Mutating a minibinder against an IrrE N-terminal-like protein

The target is an IrrE N-terminal-like domain-containing protein from Candidatus Saccharibacteria.

Target sequence: MSQANSSNQIKNQSPNSPFSNFLADLKSLYPNFRFQPGPRFLFRPPNTIFYEPSNPNDTNNSFQDFALQLLHELGHAVSGHRNFQLSIDRIKIETEAWHAAQTILENHPNLQTKYHLFFNQDFTEAHLDTYRRWLHQKTTCKKCGLTMFQDKNQTWYCPHCDLI

Starting binder sequence: MITEEEKKEIMKMSPEEVAEKMKKSKRFAFLVWQLVVAYYLSRPFSPSEKIEELLELLKEYINEQ

The two are predicted to dock like this:
Amino acid sequence: MSQANSSNQIKNQSPNSPFSNFLADLKSLYPNFRFQPGPRFLFRPPNTIFYEPSNPNDTNNSFQDFALQLLHELGHAVSGHRNFQLSIDRIKIETEAWHAAQTILENHPNLQTKYHLFFNQDFTEAHLDTYRRWLHQKTTCKKCGLTMFQDKNQTWYCPHCDLI
Amino acid sequence: MITEEEKKEIMKMSPEEVAEKMKKSKRFAFLVWQLVVAYYLSRPFSPSEKIEELLELLKEYINEQ
Repeated sequence: MSQANSSNQIKNQSPNSPFSNFLADLKSLYPNFRFQPGPRFLFRPPNTIFYEPSNPNDTNNSFQDFALQLLHELGHAVSGHRNFQLSIDRIKIETEAWHAAQTILENHPNLQTKYHLFFNQDFTEAHLDTYRRWLHQKTTCKKCGLTMFQDKNQTWYCPHCDLI
Repeated sequence: MITEEEKKEIMKMSPEEVAEKMKKSKRFAFLVWQLVVAYYLSRPFSPSEKIEELLELLKEYINEQ
């Protein structure tokens, strides 16, 4: 089992892959942030960015998708995103992260050229649509269809059916 | 349901006017909430400074309740 673990780690951490080279370039450009491998792409305030290492059994991950998702989490970091109060804040924060990711790439054209990176608006909108569907379900009163309100305790209520 | 006339009125109001009217009317606070939710569900291409301002006013209102 140690050989499989070594093979998996060597493949994910290869010093000559575009994955490791891009990660090294971002670490150099953003030395104040910590980049760590983890089970999913995630920003943990105030300064930690998690990325999915390559899985040798998964052939569907492209470098383009890895790079855009990593830039997205970096977008959270440079925007100073932290904990949020309202469910609407999630969509706002995710939208801001995608915009910041685009700005980061635009400000570093050498990264674009070296790695052939470009933003795919369909990719980013598909990610945002997941949060939009979730929010729509949360905000729609099952009794009357009107928009529900979220209070300071994150409790949803319908102003029509719950008589506020 | 918020009307187009109500949306236009809210979009033209200063943040001070919105905050004061929400304090006086829970129905108005609900209309502002509906406007902000609808904006974020609409797949906006770019951020709106006004909508973000309204969201911050809503947070202040909610915390005071």

All structures and binding effects described here are predicted by computation, not measured in a laboratory.

The first candidate combines Val37→Leu in the binder's third helix with Lys59→Glu in its fourth, and predicted binding is about unchanged. Leu37 keeps valine's contacts with target Ile88 and Thr139 but trades Thr147 for Leu135. Glu59 still lies against target Leu86, although a salt bridge to Asp89 gives way to neighbouring negative charges. Either mutation could be masking the other's effect. The starting design remains the reference for comparison.

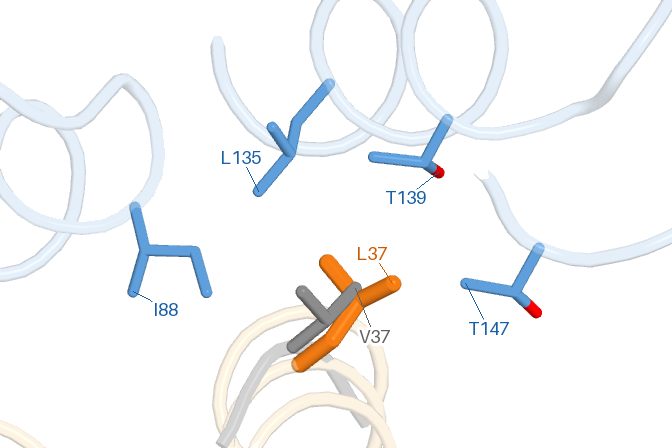
Val37→Leu beside target Ile88, Leu135, Thr139 and Thr147, with the old side chain gray, the new one orange and target residues blue. In every panel, a dashed line is a polar contact in that particular model; only those that persist from model to model count as bonds in the text.

Gln34→Glu, in the third helix, is predicted to boost binding. Glutamine rests against target Thr147, whereas the similarly sized, negatively charged glutamate only grazes it. No new contact explains the gain. This candidate becomes the reference, carrying Glu34 forward.

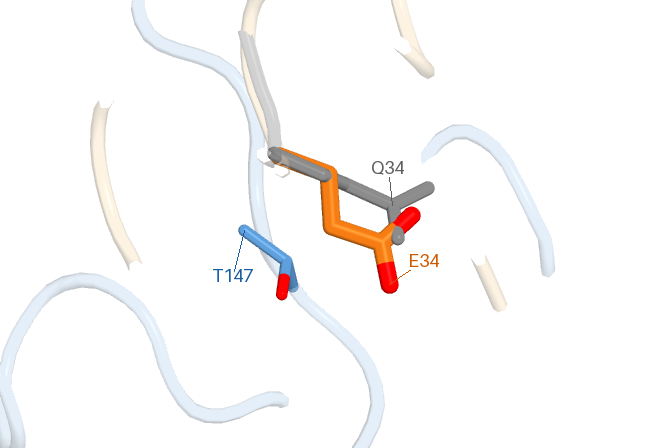
Gln34→Glu beside target Thr147.

With Pro47→Thr, the modelled interaction stays about the same. Neither residue touches the target consistently from this spot in the loop between the third and fourth helices, which may explain the tolerance. Pro47 stays.

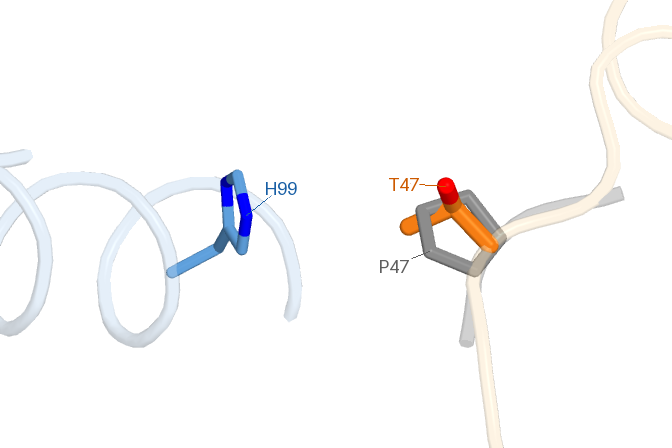
Pro47→Thr with target His99.

Pairing Tyr40→Trp in the third helix with Gln65→Tyr at the binder's C-terminus gives a poorer predicted binder. Trp40 retains tyrosine's contacts with target Ile88, Ile91 and Lys92, reaches Thr95 and adds a backbone hydrogen bond to Arg132. Tyr65 loses glutamine's faint contact with target Lys152. Extra contacts evidently do not guarantee improvement, but neither mutation can be singled out, and both are dropped.

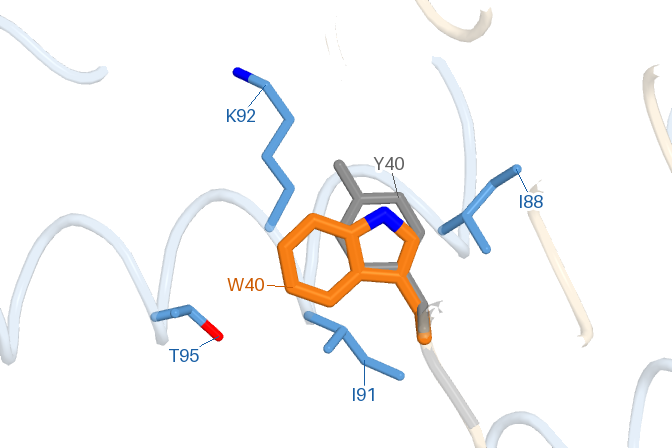
Tyr40→Trp among target Ile88, Ile91, Lys92 and Thr95.

The modelled interaction gets stronger with Leu55→Phe and Asn63→Phe, both in the fourth helix. Where Leu55 meets only target Ile88, Phe55 also covers Leu86, Asp89 and Lys92. Phe63 exchanges a hydrogen bond to target Gln85 for packing against Gln85, Leu86 and Lys152. Broad rings plausibly suit this surface, since even polar side chains have nonpolar carbons to cover. The binder's loop also gains contacts with target Gln121, Glu125 and Arg132. The pair shares the credit and joins Glu34 in the new reference.

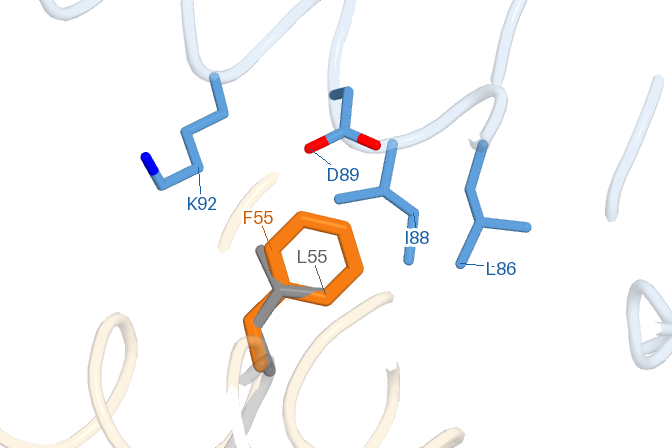
Leu55→Phe beside target Leu86, Ile88, Asp89 and Lys92.

Lys59→Asn is predicted to diminish binding. Lysine lies along target Leu86 and forms a salt bridge with Asp89, but the shorter asparagine scarcely reaches either, and binder Phe55 loses Leu86 too. Because glutamate kept the Leu86 contact and was tolerated alongside Leu37, reach may matter here more than charge. Lys59 is retained.

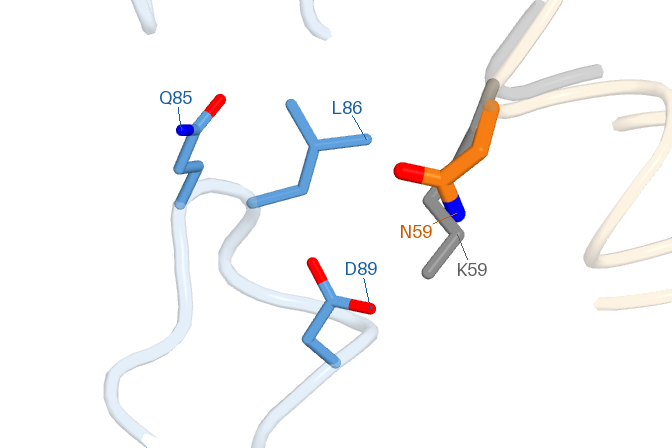
Lys59→Asn near target Gln85, Leu86 and Asp89.

Reverting Phe55→Leu makes a poorer predicted binder. Leucine holds on to target Ile88 but gives up Leu86, Asp89 and Lys92, and several loop contacts disappear. This isolates one half of the earlier pair: Phe55 makes a contribution of its own, probably through its wider coverage, and stays in the reference.

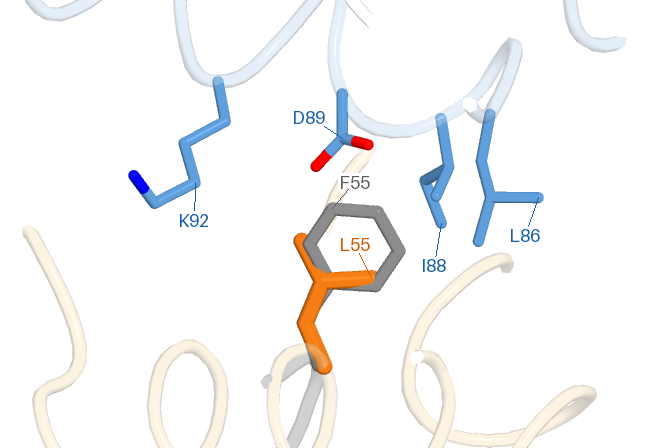
Phe55→Leu beside target Leu86, Ile88, Asp89 and Lys92.

Ser46→Gln leaves predicted binding essentially level. Neither polar side chain makes a lasting target contact from this loop position, so the extra length appears to offer nothing. The reference is unchanged.

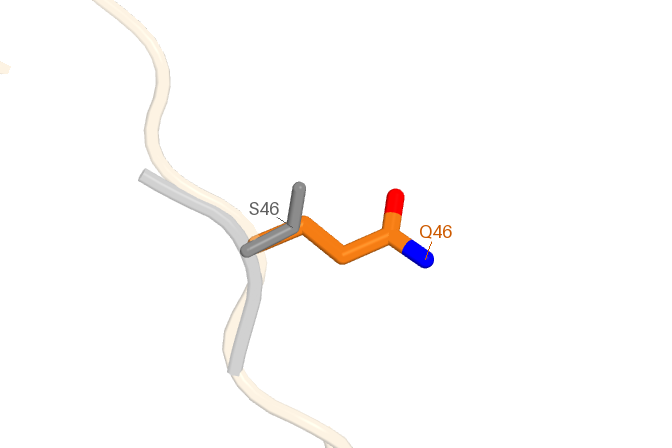
Ser46→Gln, with no target residue close enough to be drawn.

With Arg43→Ile, also in the loop, the modelled interaction gets weaker. Arginine extends along target Glu125, Asp129 and Arg132 and forms a salt bridge with Asp129. Isoleucine merely brushes Arg132, and binder Pro44 loses its contacts as well. A long, positive side chain seems to suit this acidic patch despite the nearby target arginine, so Arg43 is kept.

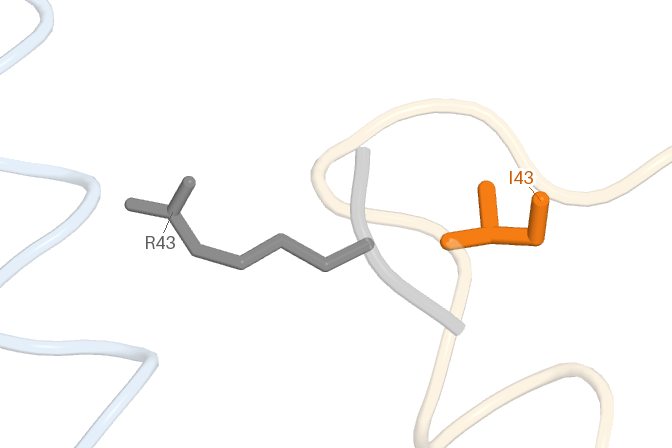
Arg43→Ile, with the old binder laid onto the new pose and no target residue close enough to be drawn.

Val37→Ser is predicted to diminish binding and is discarded. Valine nestles against target Ile88, Thr139 and Thr147, while the small, polar serine keeps only a trace of contact with Ile88. Together with the tolerance of leucine in the first candidate, this suggests a need for nonpolar bulk.

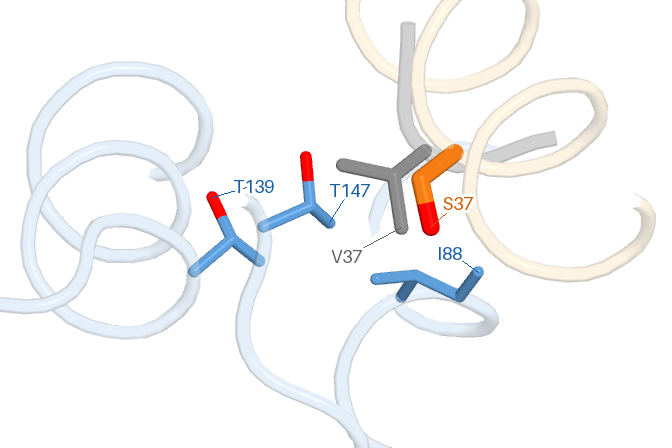
Val37→Ser near target Ile88, Thr139 and Thr147.

The candidate carrying Tyr40→Leu and Phe55→Leu is a poorer predicted binder. Leu40 still meets target Ile88 and Ile91 but swaps Lys92 for Leu135, and Leu55 again retreats to Ile88 alone. Since Phe55→Leu is unfavorable by itself, the result says little about position 40. Neither mutation is adopted.

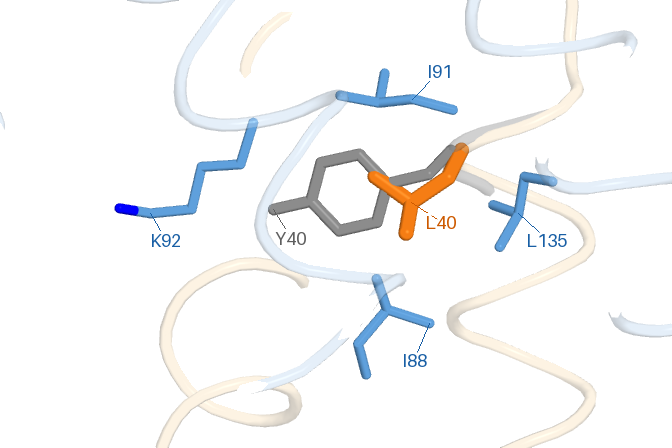
Tyr40→Leu among target Ile88, Ile91, Lys92 and Leu135.

Predicted binding holds roughly steady with Leu41→Val in the third helix. The shorter valine loses target Arg132 but preserves contact with Leu135 and His136, which may be enough for a nonpolar residue here. The reference keeps Leu41.

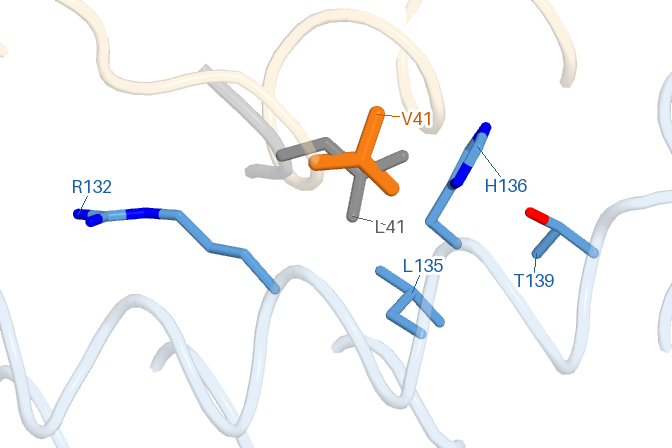
Leu41→Val near target Arg132, Leu135, His136 and Thr139.

Pro44→Glu in the loop and Glu56→Gln in the fourth helix together weaken the modelled interaction. Proline sits against target Gln121 and Glu125, whereas Glu44 finds no stable partner, and binder Phe45 loses its backbone hydrogen bond to Glu125. Gln56 gives up only a marginal contact with target Lys92. Losing proline's rigidity may unsettle the loop, though the two effects cannot be separated. Both mutations are set aside.

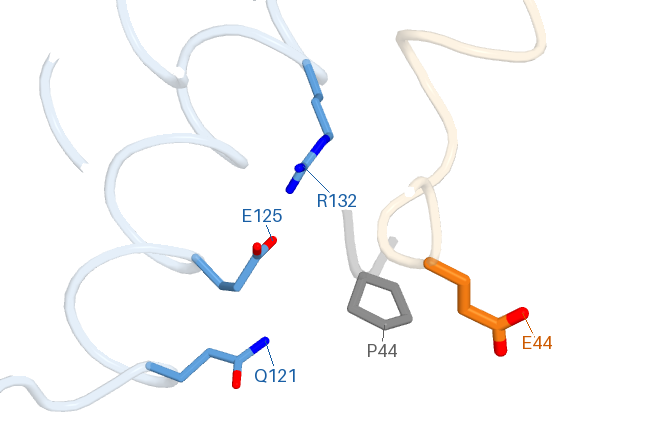
Pro44→Glu with target Gln121, Glu125 and Arg132.

Glu34→Trp yields a poorer predicted binder. Unlike glutamate, tryptophan presses against target Thr147 and hydrogen-bonds to its backbone. Meanwhile, binder Val37 loses target Thr139, and binder Arg43 loses its packing against Asp129 and Arg132. Glutamine also touched Thr147 more and fared worse than glutamate, so closer contact here seems to bring no reward. Glu34 remains.

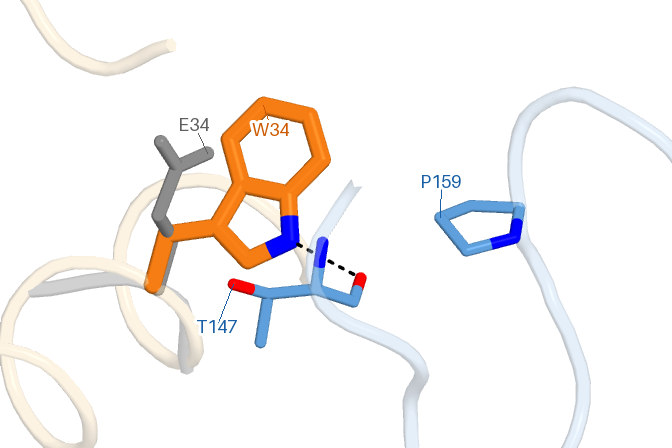
Glu34→Trp near target Thr147 and Pro159.

Combining Pro44→Lys with Phe63→Asn is predicted to diminish binding. Lys44 makes a backbone hydrogen bond to target Arg132 but abandons Gln121 and Glu125. Asn63 only skims target Lys152, losing the ring's contacts with Gln85 and Leu86. Either loss could be responsible, and the reference keeps both Pro44 and Phe63.

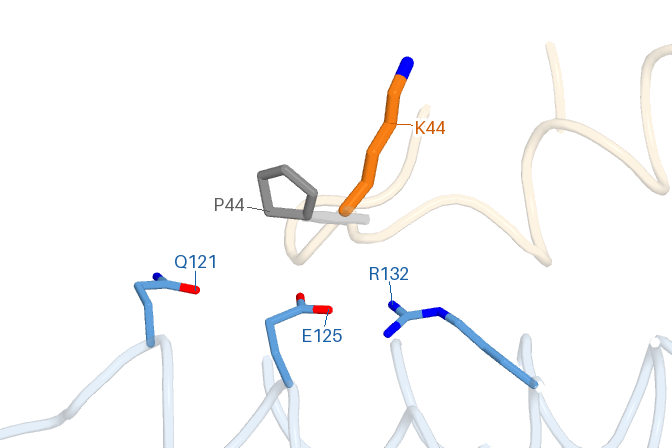
Pro44→Lys with target Gln121, Glu125 and Arg132.

The modelled interaction gets much weaker with Tyr61→Asn in the fourth helix. Tyrosine has only a glancing contact with target Phe149 and asparagine has no consistent one, a difference too small to explain the drop. Binder Arg43 and Pro44 also lose contacts far away in the loop, so the ring may help support the binder's own shape. Tyr61 stays.

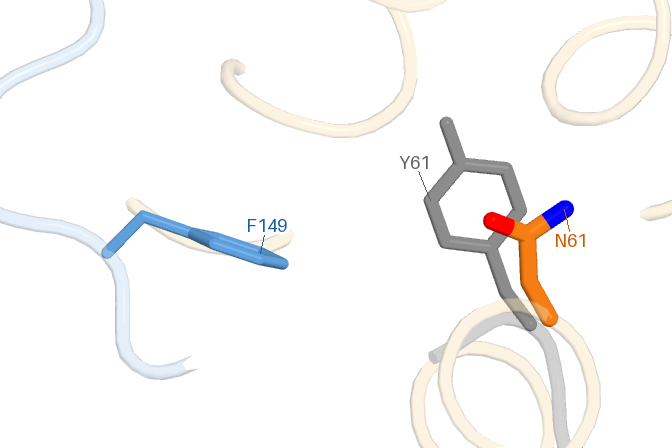
Tyr61→Asn near target Phe149.

Phe30→Met, in the third helix, makes a comparable predicted binder. Methionine retains the ring's contacts with target Phe149 and Pro159 while losing Tyr157. A flexible nonpolar chain apparently serves this hydrophobic patch about as well, and the reference stands.

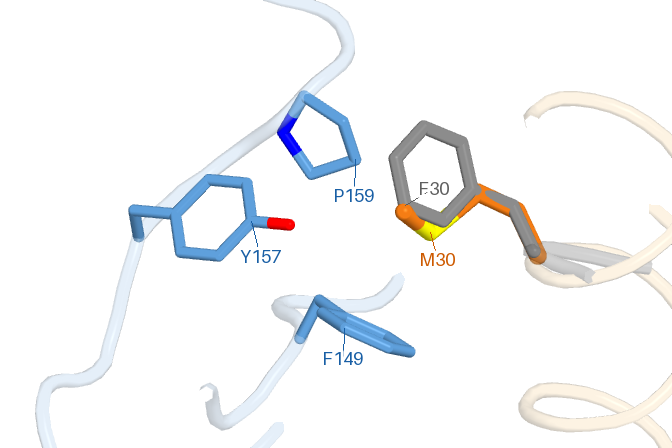
Phe30→Met beside target Phe149, Tyr157 and Pro159.

The best design overall carries Gln34→Glu, Leu55→Phe and Asn63→Phe. It is a far better predicted binder than the starting design, and its interface is modelled with confidence.

Final binder sequence: MITEEEKKEIMKMSPEEVAEKMKKSKRFAFLVWELVVAYYLSRPFSPSEKIEELFELLKEYIFEQ

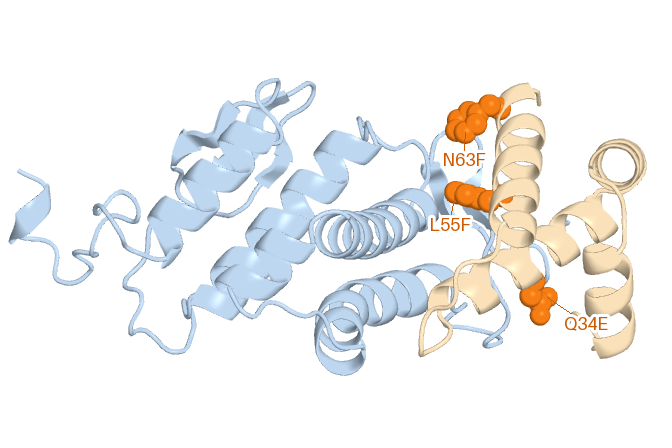
The whole final complex, with the target pale blue, the binder pale orange and side chains that differ from the start shown as orange spheres.

For this target, the predictions favor nonpolar coverage around its Ile88, supplied by binder Trp33, Val36, Val37, Tyr40 and Phe55. Phenylalanine is preferred to leucine at 55, and 37 appears to need nonpolar bulk. Trp33, never varied, also contacts target Phe149, Gln150 and Trp156 and hydrogen-bonds to the backbone of Met148. At either end of the third helix there is latitude: phenylalanine or methionine at binder position 30, and leucine or valine at 41.

Elsewhere on the binder, the predictions favor Arg43 facing target Asp129, a side chain at 59 long enough to reach target Leu86, glutamate at 34, and tyrosine at 61 despite its scant target contact. Tyr40, Pro44 and Phe63 are reasonable to keep, though they were only changed in combinations, while loop positions 46 and 47 look permissive. The choices to avoid, according to the predictions, are small polar residues at 37, 59 and especially 61, isoleucine at 43, and tryptophan at 34.